The surface that this binder covered lay near the N-terminus of a GntR family transcriptional regulator from Bacillota. It was made up of the first residues of the target chain, the faces of two helices and the loop between them, and it mixed nonpolar side chains with polar and charged ones. The binder was a 65-residue minibinder.

Target sequence, possibly a single domain of the protein: MIQLDFQSRVPIYQQLINSFTKLCVTGMLKPDDQLPSVRSLAVELGINPNTIQKAYQQLESQGTIYSVVGKGSFASAHAARAPELLKRAAEKLRLAAGEAAQIGLPKEEALDAVKSAYEEGIK

Starting binder sequence: PEISIKRILVMIFFIENGIGYEDLDEEDLEFLRYIEENDDISNEELDRLQKEFLRRRRERRRRRQ

Folding the sequences together gives this model.
């Protein structure tokens, strides 16, 4: 099942965005695969359909999925090459590093943290 | 045709456990097919099946090393 953590500080709609983004970027969802309807997914996960609609709208604005009126939502062929997603990730990383530097985290520890994060995400 | 929600759940489970698209073997695909064909599985039963799948996959990989 989608690993929704209701105790997490990460909002549910953001968890959905993260999960579908990974599916599209990794190729588990192939271009033009049709995503579940908002209603069907809401019933399965037991959450408000507006939350799923918000996630789908954001995925579409990012270029990760596209919608066809009357047909539904589909994985975009451009998801793996959506430079906006990479740009946002890089900016978040840059901002976090800046905050760490301002409070005195040694540069070597920050670099080790990034290396560990990439190793954990890859395995 | 709309992708089964259960299939999506399993695909996310694969990614969360480091099983990428290029790493899928025939037994991984068989598991996906089984879950998709049994879409009435409870969340608790799916969790149990996923844990058993990982255990079997680890044994399978160990024998091939």
């Amino acid at each position: 099942m989608i690993q929704l953590d209701f105790q997490s500080r990460v909002p549910i709609y953001q968890q959905l965005i993260n999960s579908f983004t990974k599916l599209c970027v990794t190729g588990m969802l192939k271009p033009d695969d049709q995503l579940p309807s908002v209603r069907s997914l809401a019933v399965e996960l037991g959450i408000n359909p507006n939350t799923i609609q918000k996630a789908y709208q954001q995925l579409e604005s990012q270029g990760t999925i596209y919608s066809v009126v009357g047909k539904g939502s589909f994985a975009s062929a451009h998801a793996a090459r959506a430079p906006e997603l990479l740009k946002r990730a890089a900016e978040k990383l840059r901002l976090a590093a800046g905050e760490a530097a301002q409070i005195g985290l040694p540069k070597e520890e920050a670099l080790d943290a990034v290396k560990s994060a990439y190793e954990e995400g890859i395995k | 045709p709309e992708i089964s929600i259960k299939r999506i759940l399993v695909m996310i489970f694969f990614i969360e456990n480091g099983i990428g698209y290029e790493d899928l073997d025939e037994e991984d695909l068989e598991f996906l097919r089984y879950i998709e064909e049994n879409d009435d599985i409870s969340n608790e039963e799916l969790d149990r099946l996923q844990k058993e799948f990982l255990r079997r996959r680890r044994e399978r990989r160990r024998r091939r090393q």

Every structure and binding outcome described here was computed, and none was measured.

In the starting model, the binder's first helix lay across target residues including Phe20, Leu23, Met28 and Pro36. The binder's N-terminal loop ran alongside target Asp33 and Gln34, the loop after its first helix reached Met28 and Lys30, and its third helix met Met1. Each variant added one mutation to the best design so far.

## Variant 1: I8W

In silico, the I8W variant's affinity declined relative to the starting design. Ile8, in the binder's first helix, had packed against target Phe20 and Pro36. With tryptophan there, the complex could not be modelled with confidence. The indole ring is nonpolar but much larger than isoleucine, and it probably did not fit between these target residues.

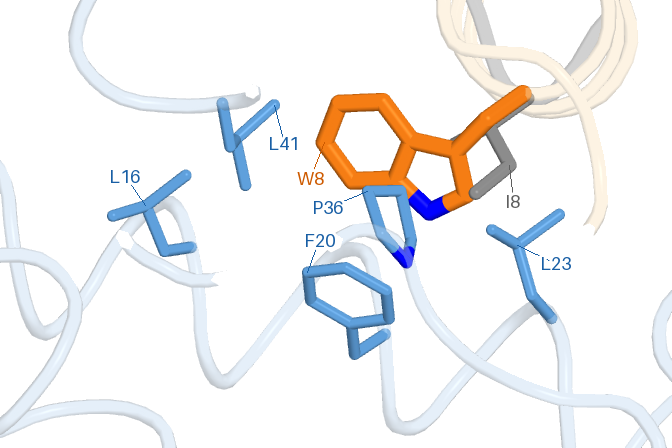
The I8W mutation near target Phe20, Leu23 and Pro36, with the old side chain in gray, the new one in orange and target residues in blue. Dashes in these pictures mark polar contacts in a single prediction; a bond that most other predictions lack is treated as absent in the text.

## Variant 2: Q50R

The Q50R variant was predicted to bind less tightly than the best design so far. Gln50, in the binder's third helix, had only grazed target Met1, and the arginine variant gave no reliable binding arrangement. So slight an original contact did not explain the loss.

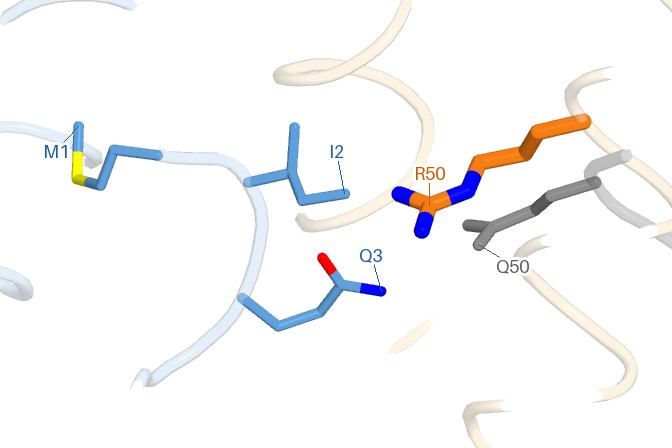
The Q50R mutation near target Met1, Ile2 and Gln3.

## Variant 3: L9I

With L9I, predicted binding was on par with the best design so far, and leucine was kept. Leu9, in the binder's first helix, had rested on target Met1 and Ile2, and isoleucine did the same. These partners apparently accepted a similar nonpolar volume wherever the side chain branched.

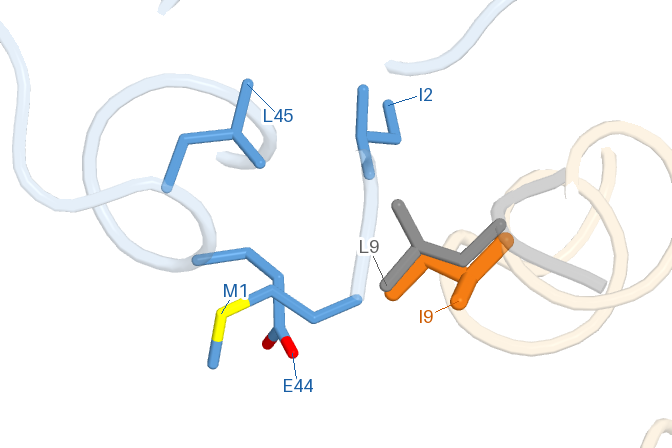
The L9I mutation near target Met1, Ile2, Glu44 and Leu45.

## Variant 4: L24R

For L24R, the model expected binding to fall. Leu24, in the loop after the binder's first helix, had lain against target Met28. Arginine left the binder's placement uncertain, plausibly because a long, charged side chain was a poor substitute for leucine beside a nonpolar methionine.

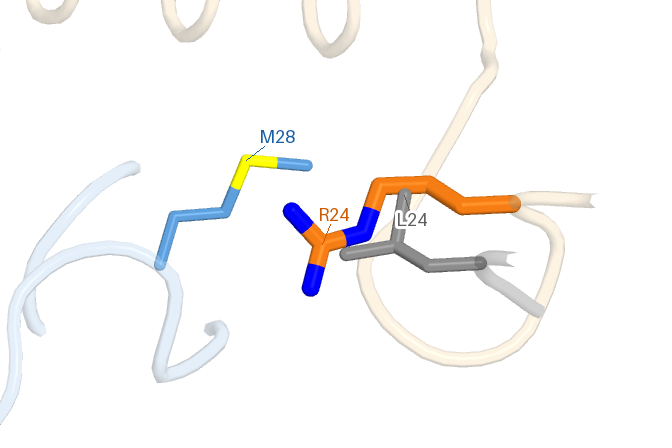
The L24R mutation near target Met28.

## Variant 5: Y21Q

The computed affinity of the Y21Q variant matched that of the best design so far, which stayed unchanged. Binder Tyr21, in the same loop, had both packed against target Lys30 and hydrogen-bonded to it. Glutamine touched Gly27 instead. Elsewhere, binder Leu9 and Ile12 left target Ile2, while Ile12 reached Gln3 and Asp47 reached Met1. The Lys30 interaction therefore seemed replaceable.

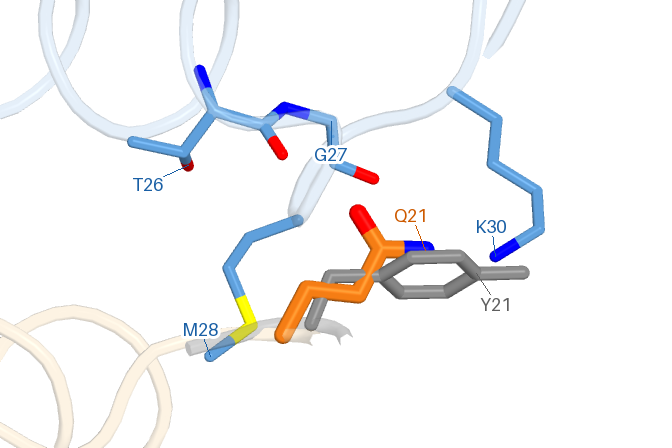
The Y21Q mutation near target Thr26, Gly27, Met28 and Lys30.

## Variant 6: I15W

The I15W variant was modelled as binding far less tightly than the best design so far. Ile15, in the binder's first helix, had nestled among target Lys22, Leu23 and Met28. No dependable complex emerged with tryptophan. A broad, rigid ring in such a surrounded position probably kept the helix from seating.

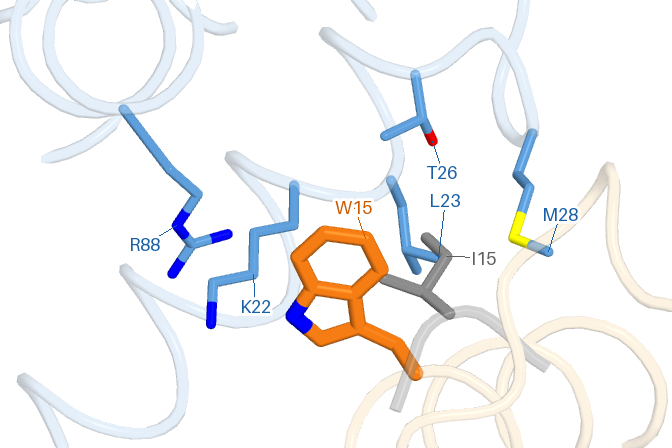
The I15W mutation near target Lys22, Leu23, Thr26 and Met28.

## Variant 7: E16M

E16M gave weaker predicted binding than the best design so far. Glu16, in the binder's first helix, had made no persistent contact with the target, yet methionine left the docking unresolved. The contacts offered no explanation, although an acidic group may have suited the neighbourhood of target Lys22.

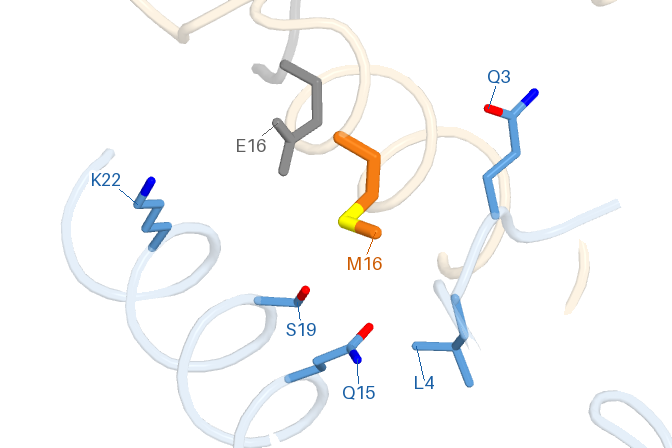
The E16M mutation near target Gln3, Ser19 and Lys22.

## Variant 8: K6Q

For K6Q, binding was expected to hold, and the mutation was not adopted. Lys6, in the binder's first helix, had formed a salt bridge with target Glu44. Neutral glutamine only brushed that residue, while binder Leu9 came to pack against it. The charge pair may have contributed little, as is common when water competes for both partners, or the new packing may have compensated.

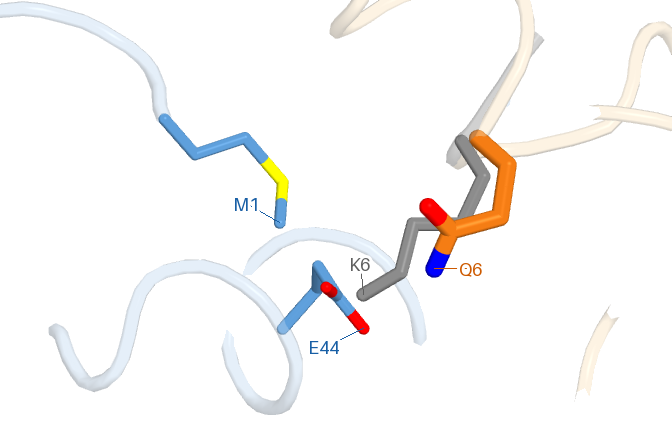
The K6Q mutation near target Met1 and Glu44.

## Variant 9: L24A

In silico, L24A lowered affinity relative to the best design so far. Alanine removed most of the binder side chain that had covered target Met28, and no trustworthy pose was found. Together with the arginine result, this suggested that position 24 needed a side chain both nonpolar and large enough to reach the methionine.

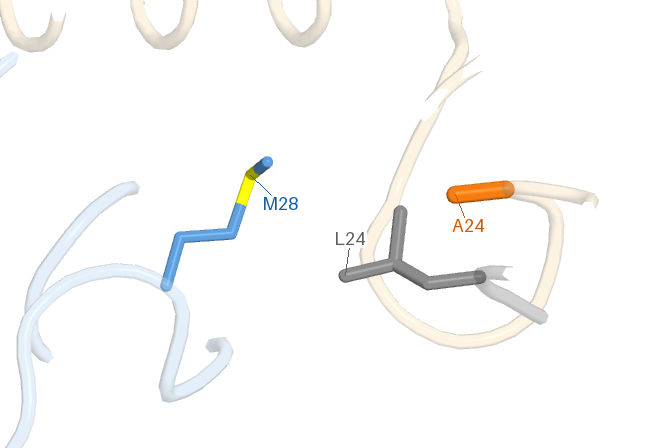
The L24A mutation near target Met28.

## Variant 10: L9M

The L9M variant was predicted to bind about as tightly as the best design so far, so leucine again remained. Methionine preserved the contact with target Met1 but exchanged Ile2 for Glu44. Binder position 9 thus appeared tolerant of medium-sized nonpolar side chains, whether branched or straight.

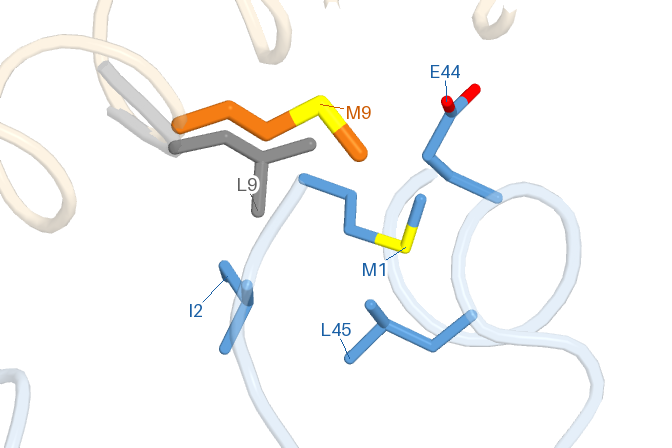
The L9M mutation near target Met1, Ile2, Glu44 and Leu45.

## Variant 11: I12Y

With I12Y, the prediction was for weaker binding than the best design so far. Ile12, in the binder's first helix, had fitted against target Ile2, Ser19 and Leu23. The tyrosine variant could not be placed reliably. Its longer ring may have crowded this largely nonpolar site, or buried a hydroxyl without a partner.

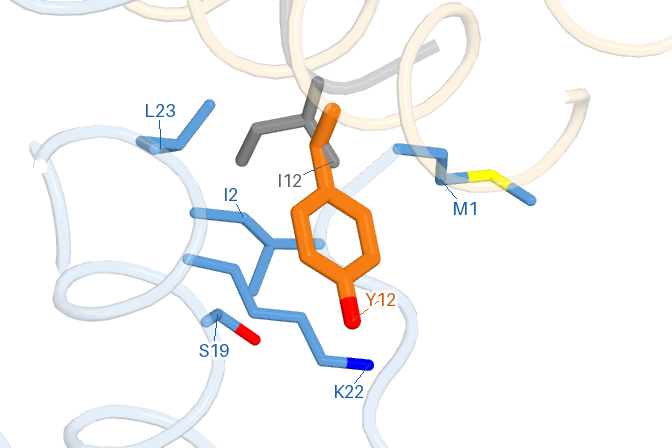
The I12Y mutation near target Ile2, Ser19 and Leu23.

## Variant 12: I8A

For I8A, the model expected binding to fall sharply. Alanine took away most of the binder side chain that had met target Phe20 and Pro36, and the complex was no longer well defined. Since tryptophan had also fared poorly, the site seemed to be sensitive to size in both directions, with alanine probably leaving a cavity.

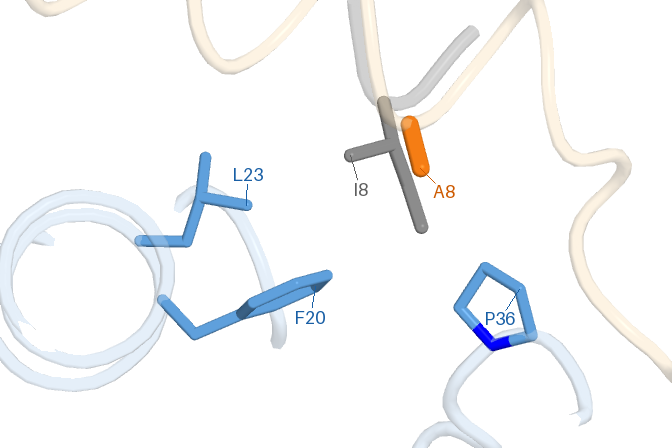
The I8A mutation near target Phe20, Leu23 and Pro36.

## Variant 13: Y21P

The Y21P variant's computed affinity improved over the best design so far, and the mutation was carried forward. Proline gave up tyrosine's interactions with target Lys30 and settled on Thr26 and Met28. Binder Leu9 gained contact with target Glu44, while Ile15 lost Leu23. Proline's compact ring may have suited this patch, and its restricted backbone may have steadied the binder's loop.

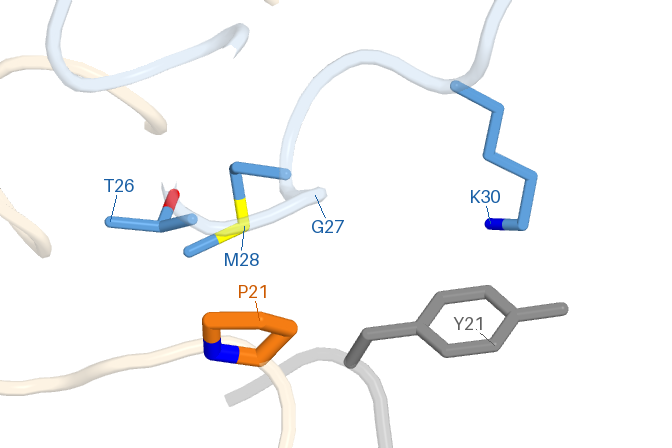
The Y21P mutation near target Thr26, Gly27, Met28 and Lys30.

## Variant 14: P21I

The P21I variant was predicted to bind less tightly than the best design so far, which now carried proline. Where proline had packed on target Thr26 and Met28, isoleucine merely skimmed these and Gly27, although binder Ile15 regained Leu23. Nonpolar character alone was apparently insufficient, which pointed to proline's shape or rigidity as its advantage.

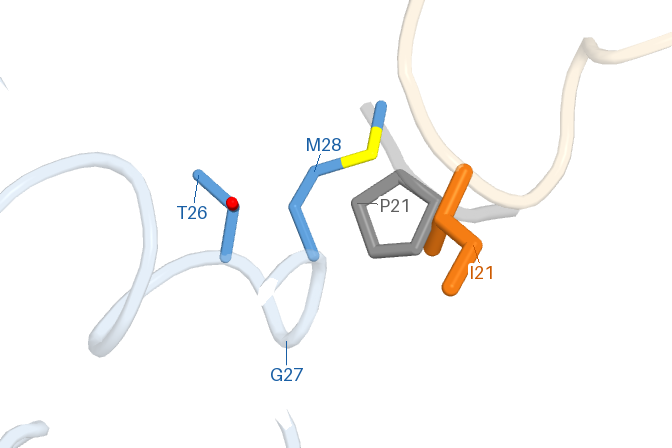
The P21I mutation near target Thr26, Gly27 and Met28.

## Variant 15: E16D

E16D showed predicted binding on par with the best design so far and was not retained. In the Pro21 design, binder Glu16 formed a salt bridge with target Lys22, which the shorter aspartate scarcely reached. Given the earlier loss with methionine, a negative or polar group here may have mattered more than the direct bridge.

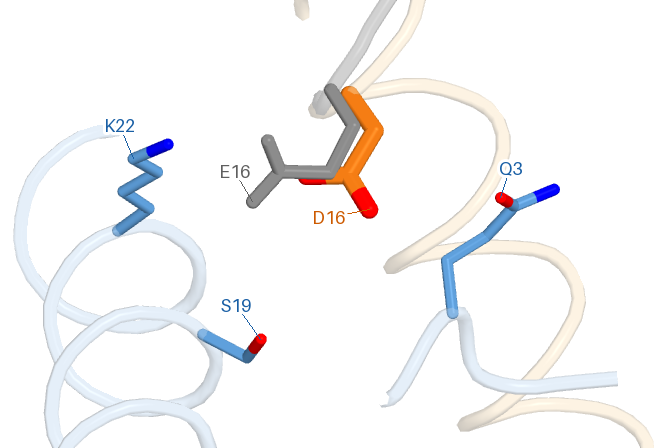
The E16D mutation near target Gln3, Ser19 and Lys22.

## Variant 16: D47Y

For D47Y, the model expected binding to hold, and aspartate stayed. Both the old and the new side chain, in the binder's third helix, made only glancing contact with target Met1. Binder Leu9 lost its contact with target Glu44 at no evident cost. Position 47 seemed too peripheral for an aromatic ring to add useful packing.

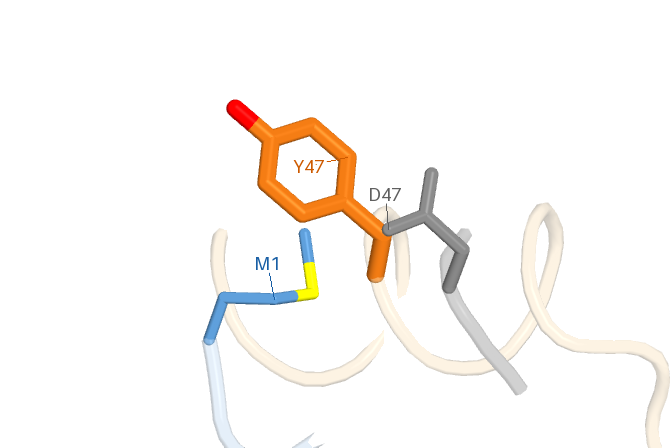
The D47Y mutation near target Met1.

## Variant 17: I3Y

In silico, I3Y raised affinity over the best design so far, and it was kept alongside Y21P. Ile3, in the binder's N-terminal loop, had touched target Asp33 and made a backbone hydrogen bond with Gln34. Tyrosine retained Asp33 and extended to Leu29, a plausible nonpolar partner for its ring.

The surrounding contacts shifted too. Binder Pro1 took over the backbone bond to target Gln34, and Gln50 hydrogen-bonded to the backbone of Met1. Binder Glu2 lost target Pro36 and its hydrogen bond to the Ser37 backbone, and Ile8 lost a contact with Leu29. The gain could have reflected this rearrangement as well as the ring itself.

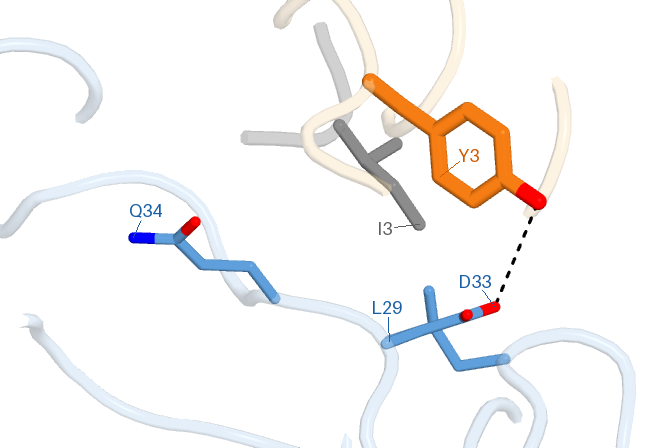
The I3Y mutation near target Leu29, Asp33 and Gln34.

## Variant 18: Y3R

The Y3R variant was modelled as binding far less tightly than the best design so far. Arginine held neither of tyrosine's partners, target Leu29 and Asp33, despite the opposite charge of the aspartate. Binder Pro1 and Glu2 also let go of target Gln34. New contacts from binder Lys6 and Asn43 to target Glu44 did not compensate. Nonpolar packing at position 3 probably anchored the binder's N-terminal loop.

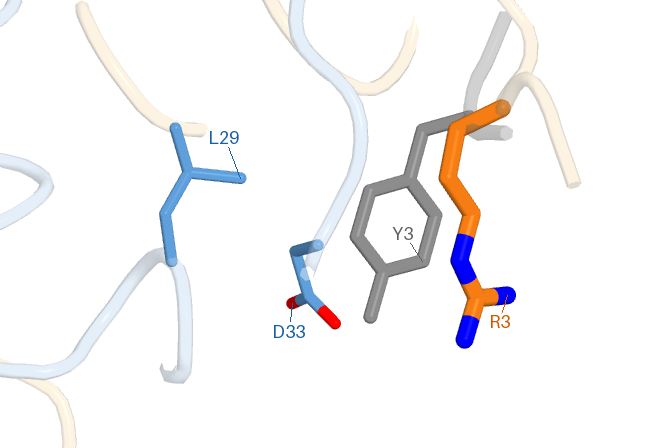
The Y3R mutation near target Leu29 and Asp33.

## Variant 19: L46I

L46I gave stronger predicted binding than the best design so far and was adopted. Leu46, in the binder's third helix, had by this stage been only lightly touching target Met1, whereas isoleucine packed against it. Binder Lys6 also reached Met1, Met11 reached Leu23, and Leu9 formed a backbone hydrogen bond with Ile2. The Pro1 backbone bond to target Gln34 and the Leu9 contact with Glu44 were lost. Moving the branch nearer the backbone may have helped the binder close around the target's N-terminus.

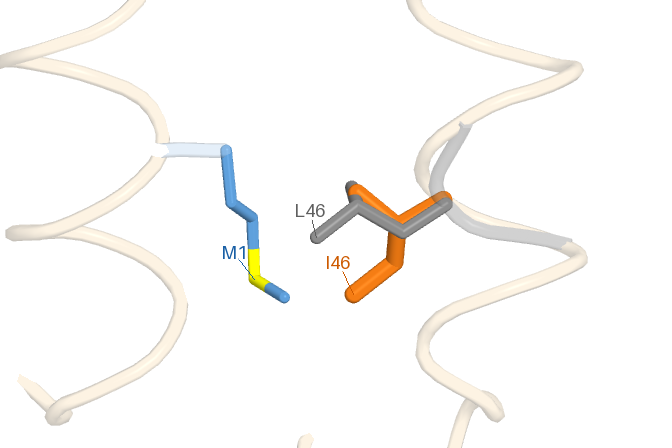
The L46I mutation near target Met1.

## What the target asked of a binder

The best design overall combined I3Y, Y21P and L46I. Its interface was modelled with confidence, and it was predicted to bind far better than the starting design.

Final binder sequence: PEYSIKRILVMIFFIENGIGPEDLDEEDLEFLRYIEENDDISNEEIDRLQKEFLRRRRERRRRRQ

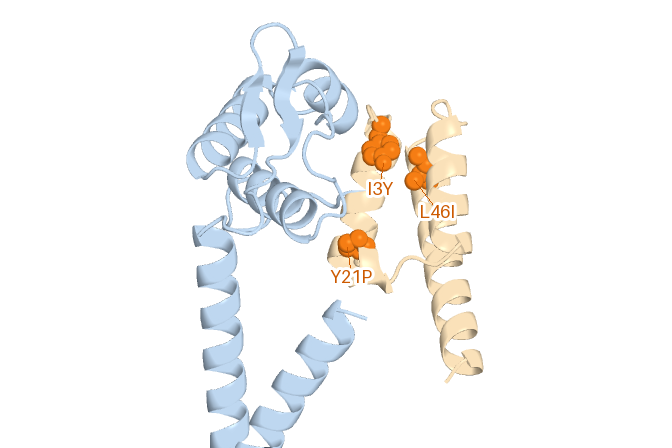
The whole final complex, with the target in pale blue, the binder in pale orange and the side chains that differ from the start as orange spheres.

The predictions favored a central helix bearing medium-sized aliphatic side chains. Binder Ile8, Ile12 and Ile15 carried this core, lying on a target surface that included Ser19, Phe20, Leu23, Met28 and Pro36. Large aromatic replacements were disfavored at all three positions, as was alanine at position 8. Position 9 was more forgiving, accepting leucine, isoleucine or methionine against target Met1.

Around the core, the predictions favored close nonpolar packing: tyrosine at binder position 3 on target Leu29, proline at 21 on Thr26 and Met28, leucine at 24 on Met28, and isoleucine at 46 on Met1. They argued against arginine at positions 3, 24 and 50, and against shortening Leu24 to alanine. Position 16 did better with either acidic residue than with methionine, but the individual salt bridges to target Lys22 and Glu44 could each be given up with little predicted change. In these models, the target rewarded the fit of nonpolar side chains more than added bulk or charge pairing.